The target is a HicB-like antitoxin of toxin-antitoxin system domain-containing protein from Lactobacillales.

Target sequence: MNPITKIWRRKMKKRLVVYPAIFDDSENKKGVYSVEFPDVPDALTYGNSLAEALDRAPEALGLSLYELENLPDPSDINDIRKKNPQAIVNLVSVDLEKIRLTVKVPYVRKNTTLPADIAQQAEERNINFSETLLEGLKQKLKP

Starting minibinder sequence: NEEGSSEEEQKRRAEEMQSLLQLYPDLQRAKAKGGKNAIAIREAAKEVKDLLNEFKKGRRERQAAAQ

Modelled complex:
């Protein structure tokens, strides 16, 4: 791979979309905002403050949209505000290409060896070796 | 005598809503990753979404009745 190809890959393509979101604290614990998108019913999240809700909203939007071939048309934000006069209504943007890359975690093959009696017992109980290894590594990687 | 009961019910609804709101984004991330449990995760995510929608509908109805 030559150095020029590496430079051009820094300019990754973007797939930016924008949709109105409703931030509503009605009947929630104090400070908690629910987030929903009228045009994207699967995009739901929350925050323990308005700032956290705003921070979490792009991922909720992106996870609901990144696999769709045909994206829903965004509603007019002024119409949404009229229907929701006691909520905060803001535009939220997300880069769907970033979301796609974030959810595609590369896996690598690692060969390992276990005592035969332990391996046999795990197989008899239908224990998934890869999942067990991953869980153990996550525990050891905690700060 | 029912004032405390009404406040307790509001608290209970808020706690239930928050539990579902905390769970749903994790299910969506897990669904996006795929894997062996993909069908079960998708079904759980739909169930939690449906429950969240039911809570929102009830809230709208209570707000309309209280105007």
């Amino acid at each position: 791979m030559n150095p020029i190809t590496k430079i051009w890959r820094r300019k990754m393509k973007k797939r930016l979309v924008v949709y109105p979101a409703i931030f509503d604290d009605s009947e929630n614990k104090k400070g908690v905002y629910s987030v929903e998108f009228p045009d994207v019913p699967d995009a739901l999240t929350y925050g323990n403050s308005l700032a956290e809700a705003l921070d979490r909203a792009p991922e909720a939007l992106g996870l609901s949209l990144y696999e769709l071939e045909n994206l829903p048309d965004p509603s007019d934000i002024n119409d949404i505000r009229k229907k929701n006069p006691q909520a905060i209504v803001n535009l939220v943007s997300v880069d769907l290409e970033k979301i796609r890359l974030t959810v595609k975690v590369p896996y690598v093959r690692k060969n390992t060896t276990l005592p035969a009696d332990i391996a046999q017992q795990a197989e008899e109980r239908n224990i998934n070796f890869s999942e067990t290894l991953l869980e153990g590594l996550k525990q050891k990687l905690k700060p | 005598n029912e004032e405390g009961s009404s406040e307790e019910e509001q608290k209970r609804r808020a706690e239930e809503m928050q539990s579902l709101l905390q769970l749903y984004p994790d299910l969506q991330r897990a669904k996006a990753k795929g894997g062996k449990n993909a069908i079960a995760i998708r079904e759980a995510a739909k169930e939690v979404k449906d429950l969240l929608n039911e809570f929102k509908k009830g809230r709208r109805e209570r707000q309309a009745a209280a105007q």

All structures and outcomes described here are computed predictions that have not been verified by measurement.

Binder M17, in helix 1, only grazes target N28 and S34. Is the M17Y variant better than the starting design, worse, or a tie?

Result: Predicted to be worse. The tyrosine rests against both residues and hydrogen-bonds to target S34, but binder R13 loses its salt bridge to target E27, and binder A14 and K49 lose some packing. Fitting the ring probably costs more than its new contacts return.

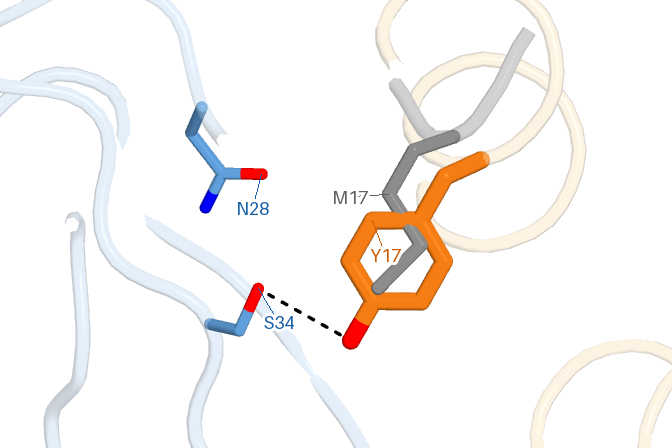
M17Y beside target N28 and S34, with the old side chain in gray, the new one in orange and target residues in blue. Dashes in these pictures mark polar contacts in a single prediction; the discussion ignores those that don't recur across predictions.

Binder Y24 hydrogen-bonds to the backbone of target D42 and lies against L44. Binder K36 has no steady partner, while R59 pairs with target D24 and touches S26 and E27. Does Y24L+K36D+R59H weaken or strengthen the grip?

Result: It greatly weakens the predicted grip. The binder can no longer be placed reliably on the target. Losing polar anchors on both helices is a plausible cause, but the substitutions cannot be judged separately.

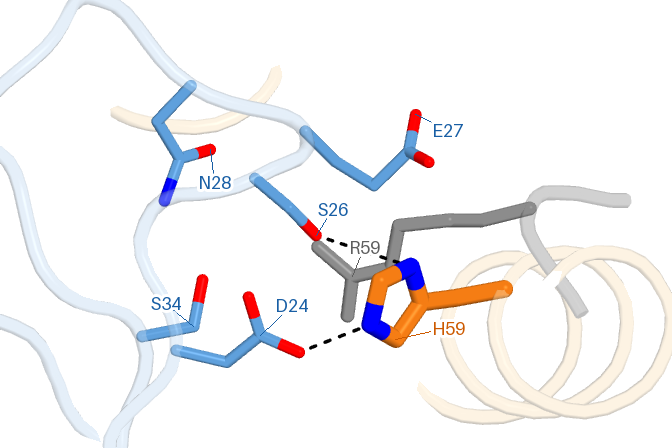
R59H with target D24, S26, E27, N28 and S34.

Along helix 1, binder Q22, Y24 and P25 lie against target strand residues Y46, L44 and T45, respectively. What happens to binding with Q22L+Y24F+P25Q?

Result: Predicted binding drops sharply, and the binder's position becomes uncertain. Phenylalanine lacks the hydroxyl that can bond to the backbone of target D42, which may matter, although either of the other substitutions could be responsible.

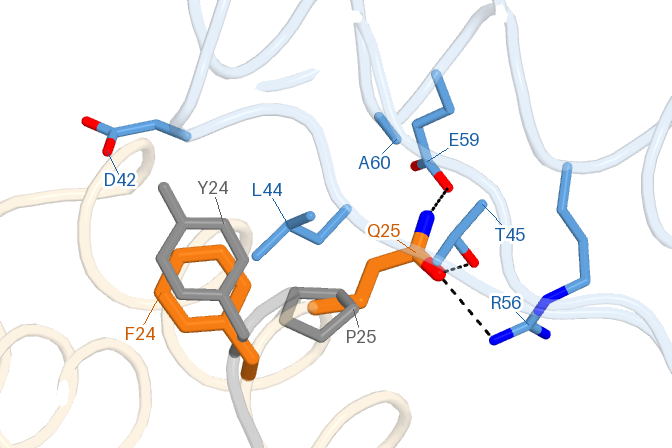
P25Q and Y24F with target D42, L44, T45, R56, E59 and A60.

Binder Q28 hydrogen-bonds to target S64 and the D42 backbone. Binder A32 nestles against target Y66 and V103, and binder R62 pairs with target E27. How does Q28H+A32Y+R62Y rate: better, worse or a tie?

Result: Far worse in the prediction, with no dependable arrangement of the complex. The new rings may crowd the end of helix 1, and removing the arginine's charge could add to the cost.

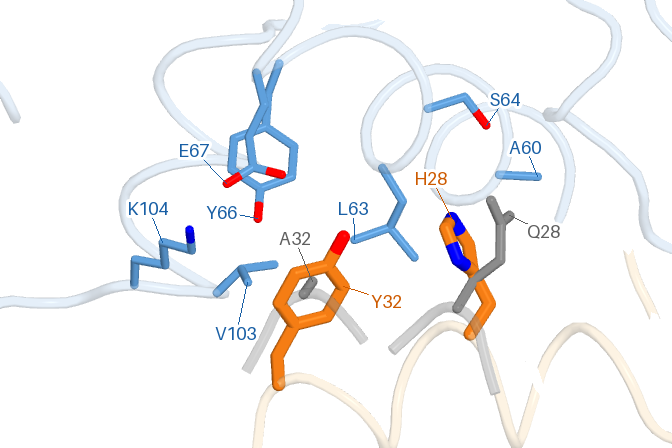
A32Y and Q28H among target residues including L63, S64, Y66 and V103.

Binder R13, in helix 1, forms a salt bridge with E27 in a target loop. Does R13Q loosen or tighten the binder's hold?

Result: It loosens the modelled hold considerably. Glutamine finds no lasting partner, and binder A14 and R59 lose some packing against the same loop. The positive charge probably helps to secure this acidic stretch.

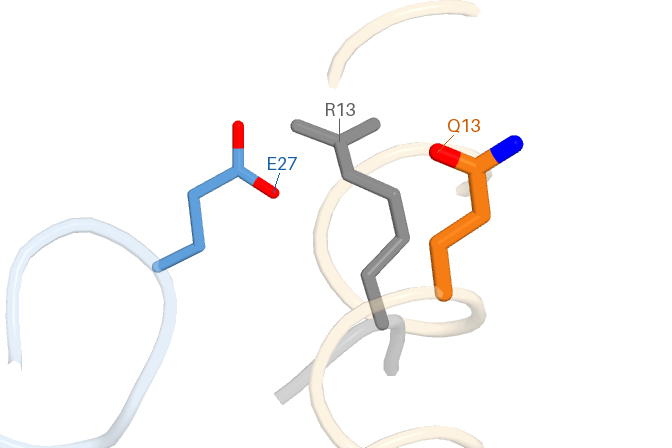
R13Q with target E27.

Binder K56, in helix 2, lies against target strand residue E36 and forms a salt bridge with it. How does binding respond to K56L?

Result: Predicted binding increases, making this the best design so far. Leucine keeps the packing, while binder R60 takes over the salt bridge to target E36. A lysine's two jobs, nonpolar contact and charge pairing, seem better shared here between two residues.

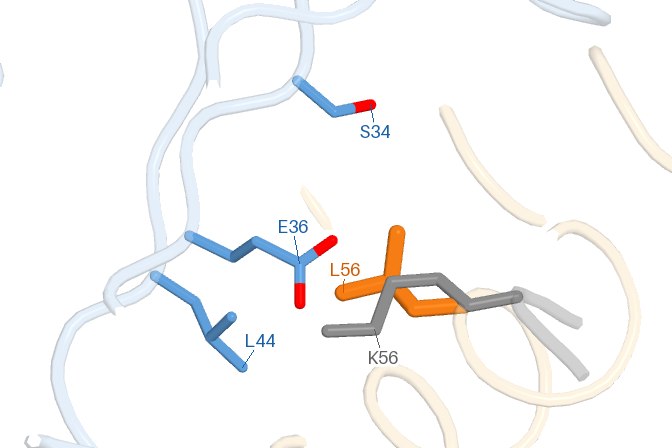
K56L with target S34, E36 and L44.

In the design carrying K56L, binder N53 in helix 2 only brushes target P41 and L44. Is adding N53H better, worse or a tie?

Result: Predicted to be better, and the substitution is kept. Histidine settles against both residues and hydrogen-bonds to the backbone of target P41. Its ring appears to fill space that asparagine leaves open while still offering a polar group.

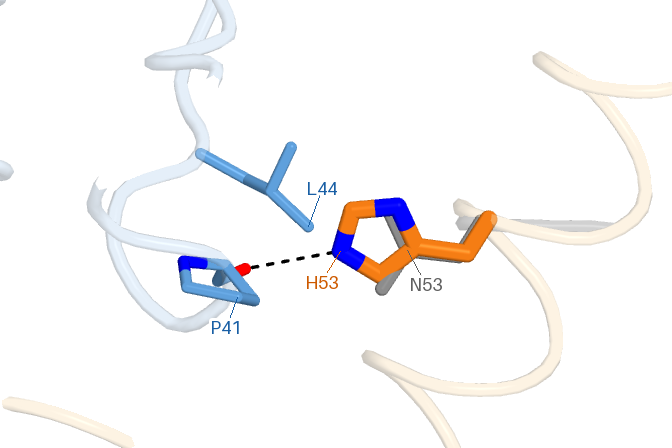
N53H with target P41 and L44, the old binder overlaid on the new pose.

Binder R59 forms a salt bridge with target D24, hydrogen-bonds to target N28 and the S26 backbone, and touches target E27. Does R59E strengthen or weaken the grip?

Result: The predicted grip is much weaker than in the best design so far. Glutamate hydrogen-bonds to target S26 but puts a negative charge beside target D24 and E27. Exchanging attraction for repulsion is the likely reason.

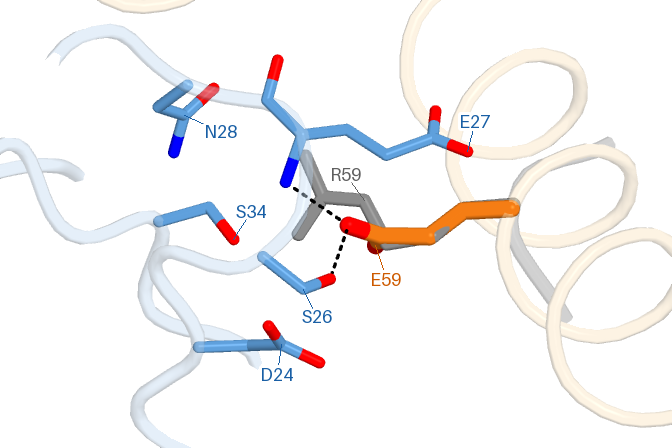
R59E with target D24, S26, E27, N28 and S34.

Binder loop residues G34 and K36 make no lasting target contact, while H53 touches target P41 and L44 and bonds to the P41 backbone. What does G34K+K36T+H53F do to binding?

Result: Computed binding falls steeply. Phenylalanine preserves the packing but cannot make the hydrogen bond. This suggests that histidine offers more than bulk, though replacing a flexible loop glycine could also be costly.

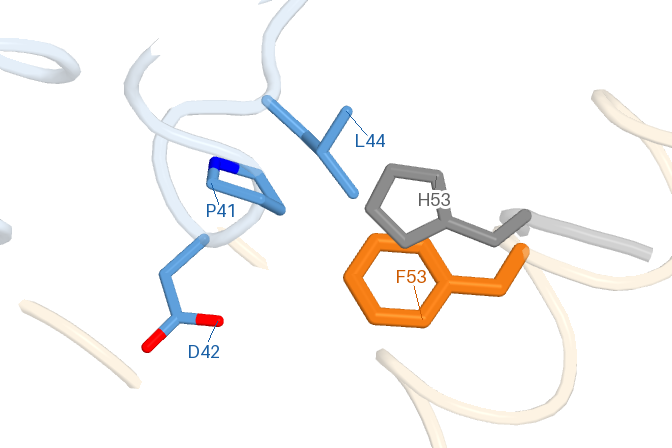
H53F with target P41, D42 and L44.

Binder Q10 has no steady partner, and Q18 touches target K29. Binder Q28 meets target L63 and hydrogen-bonds to target S64 and the D42 backbone. Does Q10K+Q18L+Q28M come out better, worse or tied?

Result: Better in the prediction, so all three join K56L and N53H. Binder L18 lies against target V32 and Y46, M28 keeps the contact with target L63 without the hydrogen bonds, and binder K10 stays free. Binder R59 also gains a salt bridge to target E36. Matching nonpolar side chains to nonpolar surfaces probably helps, but no single substitution can take the credit.

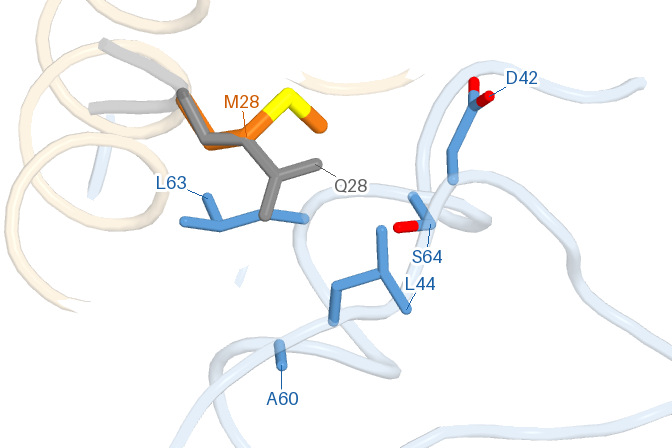
Q28M with target D42, L44, A60, L63 and S64.

Binder K36 sits in the loop between the helices, without a steady target contact. Does K36P tighten or loosen the grip?

Result: Neither, as the predicted grip is essentially unchanged, and the best design so far keeps K36. Proline also finds no partner, and the loop seems to tolerate its restricted backbone.

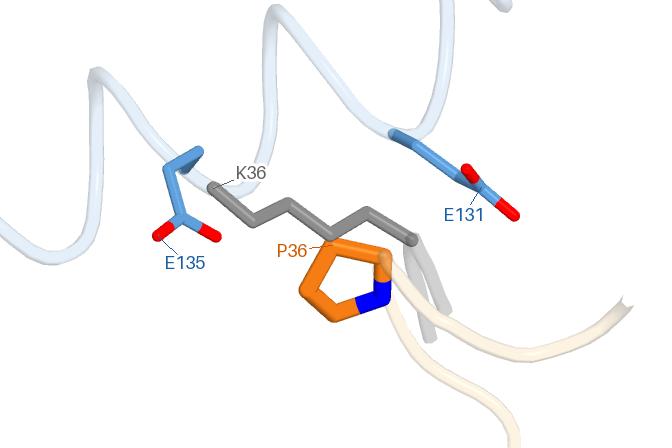
K36P with target E131 and E135, the old binder overlaid on the new pose.

Binder L18 touches target V32 and Y46, binder Y24 engages target D42 and L44, and binder R59 pairs with target D24 and E36. What happens to binding with L18F+Y24I+R59V?

Result: Predicted binding decreases. Phenylalanine keeps leucine's contacts and adds target K29. Isoleucine retains only target L44, and valine only target E27. The lost hydrogen bonds and salt bridges probably outweigh the added packing.

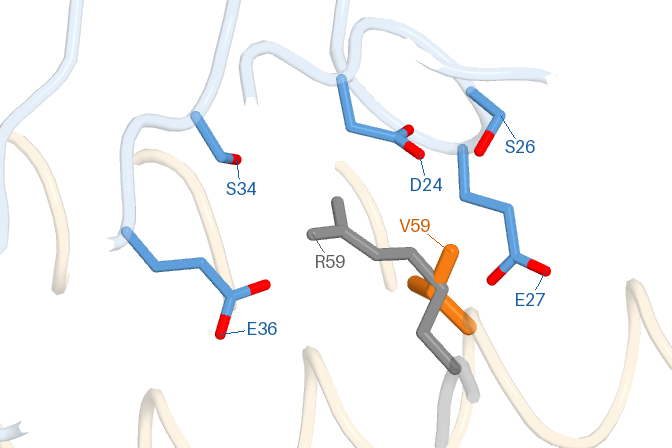
R59V with target D24, S26, E27, S34 and E36.

Besides pairing with target D24 and E36, binder R59 hydrogen-bonds to target S34 and touches target E27. Is R59P better, worse or a tie?

Result: Predicted to be worse. Proline keeps only the contact with target E27, and binder R13 loses its salt bridge. Binder Q63 and Q67 find new contacts around target N84 and P85, apparently too little to compensate. Proline may also distort helix 2.

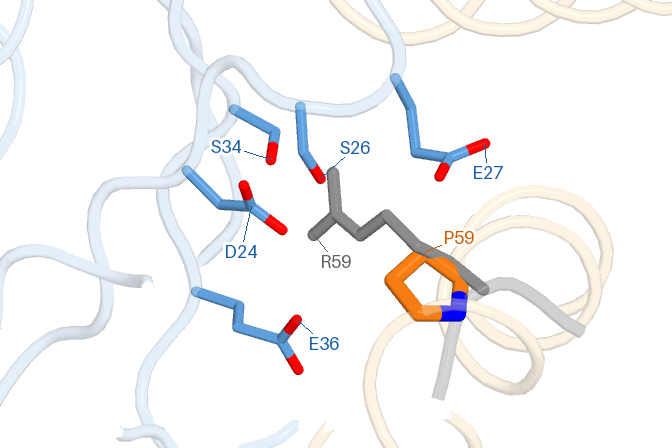
R59P with target D24, S26, E27, S34 and E36.

Binder Q22, in helix 1, rests against target Y46. Does Q22D weaken or strengthen the hold?

Result: Neither, with the modelled hold about the same, so Q22 stays. Aspartate keeps the packing and adds a hydrogen bond to target Y46, while binder P25 loses touch with target T45. A new hydrogen bond may bring little when it merely replaces bonds to water.

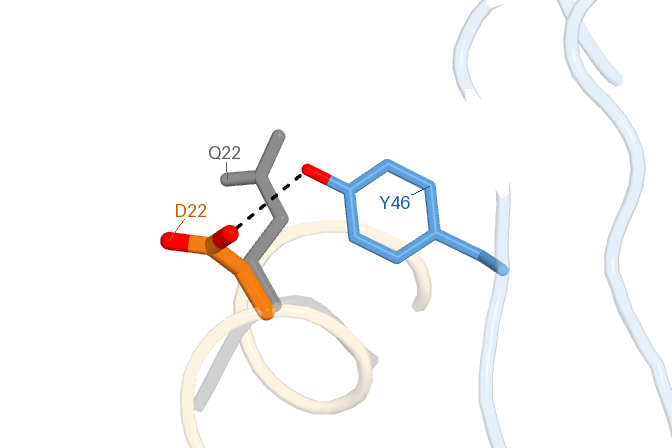
Q22D with target Y46.

Binder L18 covers target V32 and Y46. How does binding respond to L18I?

Result: Predicted binding stays put, and leucine is retained. Isoleucine still meets target V32 but trades target Y46 for N28. The position seems to accept either branching pattern in a nonpolar side chain of this size.

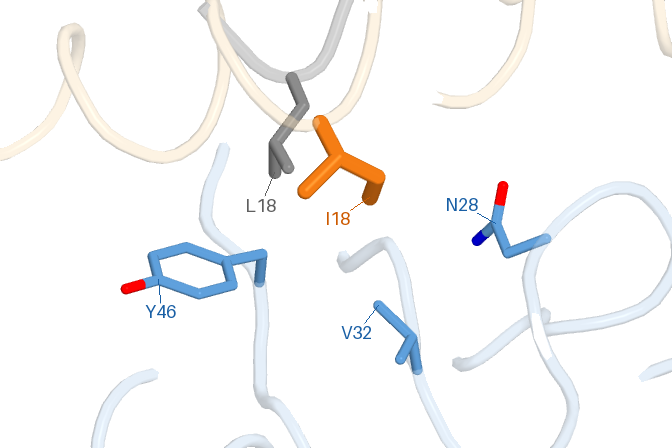
L18I with target N28, V32 and Y46.

Binder loop residue K36 has no regular partner on the target. Does K36R rate as better, worse or a tie?

Result: A predicted tie, leaving the best design so far unchanged. Arginine preserves the charge and likewise makes no lasting contact, which probably explains why it matters so little.

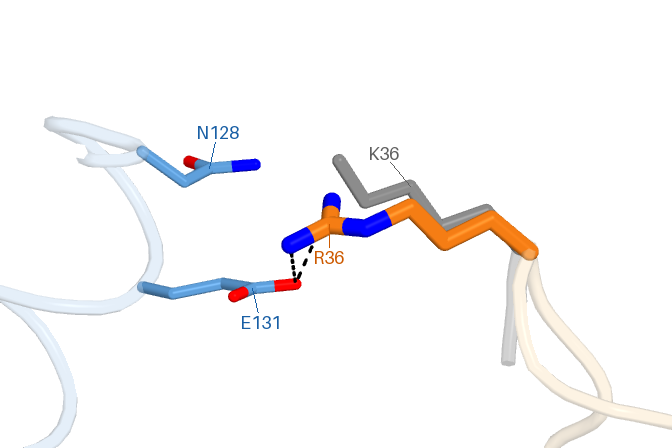
K36R with target N128 and E131.

Binder Q22 touches target Y46, and binder Y24 engages target D42 and L44. Binder R29 pairs with target E59, though it also lies near the positive target R56. Does Q22H+Y24R+R29A strengthen or weaken the grip?

Result: It weakens the computed grip severely, leaving no trustworthy placement from which to read contacts. Alanine cannot form the salt bridge, and arginine may fit poorly beside target L44, but their separate effects are unknown.

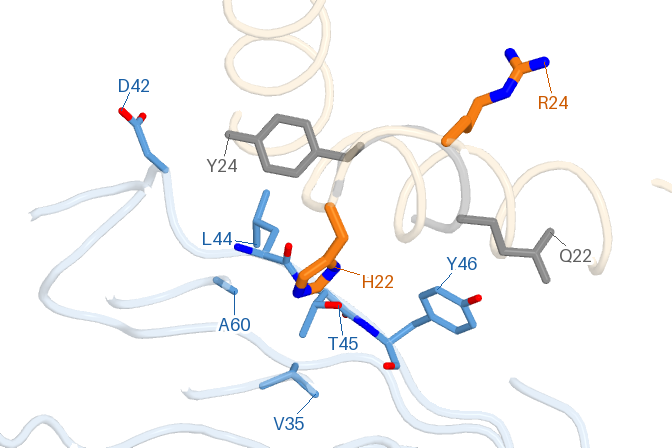
Y24R and Q22H with target residues including D42, L44, T45 and Y46, the variant overlaid on the earlier design's pose.

Binder M28, late in helix 1, leans on target L63. What does M28F do to binding?

Result: Binding is expected to decrease. The ring reaches target D42 and S64 as well as L63, but binder A32 loses contact with target Y66, binder R29 loses packing with target E59, and binder R59 loses its bridge to target E36. A rigid ring may shift the binder where flexible methionine adapts.

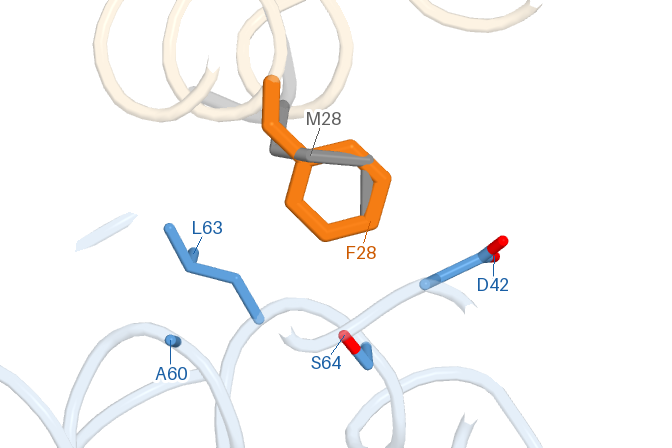
M28F with target D42, A60, L63 and S64.

Binder P25 touches target T45, binder A32 fits against target Y66 and V103, and binder R62 pairs with target E27. Is P25S+A32I+R62K better, worse or a tie?

Result: Predicted to be far worse. Serine hydrogen-bonds to target R56, and isoleucine meets target L63 and V103, with a backbone bond to target K104. However, lysine finds no steady partner, and binder R13 also lets go of target E27. Losing these salt bridges may be the main cost, though any of the substitutions could contribute.

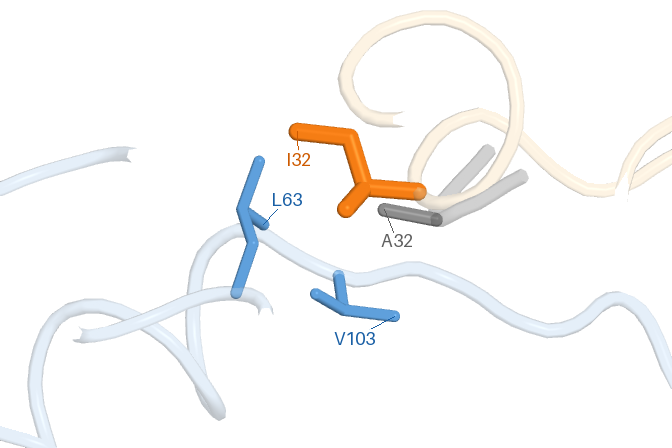
A32I with target L63 and V103, the old binder overlaid on the new pose.

The best design overall carries Q10K+Q18L+Q28M+N53H+K56L. It is predicted to be far better than the starting design, and its interface is modelled with confidence.

Final sequence: NEEGSSEEEKKRRAEEMLSLLQLYPDLMRAKAKGGKNAIAIREAAKEVKDLLHEFLKGRRERQAAAQ

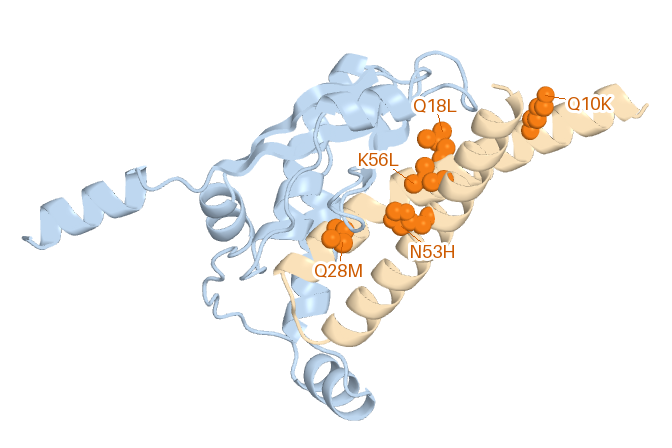
The whole final complex, with the target in pale blue, the binder in pale orange and the side chains that differ from the start as orange spheres.

Against this target, the predictions favor positive side chains facing the acidic patch of target D24, E27 and E36. Binder R13 and R59 have the clearest support, since replacing either alone lowers predicted binding. Binder R60 and R62 add further salt bridges. With R60 serving target E36, leucine is favored over lysine at binder position 56. Binder position 53 suits histidine, which can both cover target P41 and L44 and bond to the backbone.

Along helix 1, the predictions favor nonpolar side chains of moderate size: leucine or isoleucine at binder position 18 against target V32, and methionine at binder position 28 against target L63, although L18 and M28 arrive together. They also support keeping binder Y24, P25, R29 and the small A32, on the weaker evidence of combined substitutions. Binder position 36 tolerates proline or arginine, and position 22 tolerates aspartate, with no predicted gain.

The changes to avoid are a negative charge beside the acidic patch, removal of the arginines that face it, and aromatic rings like those tried at binder positions 17 and 28, which gain local contacts while others are lost across the interface.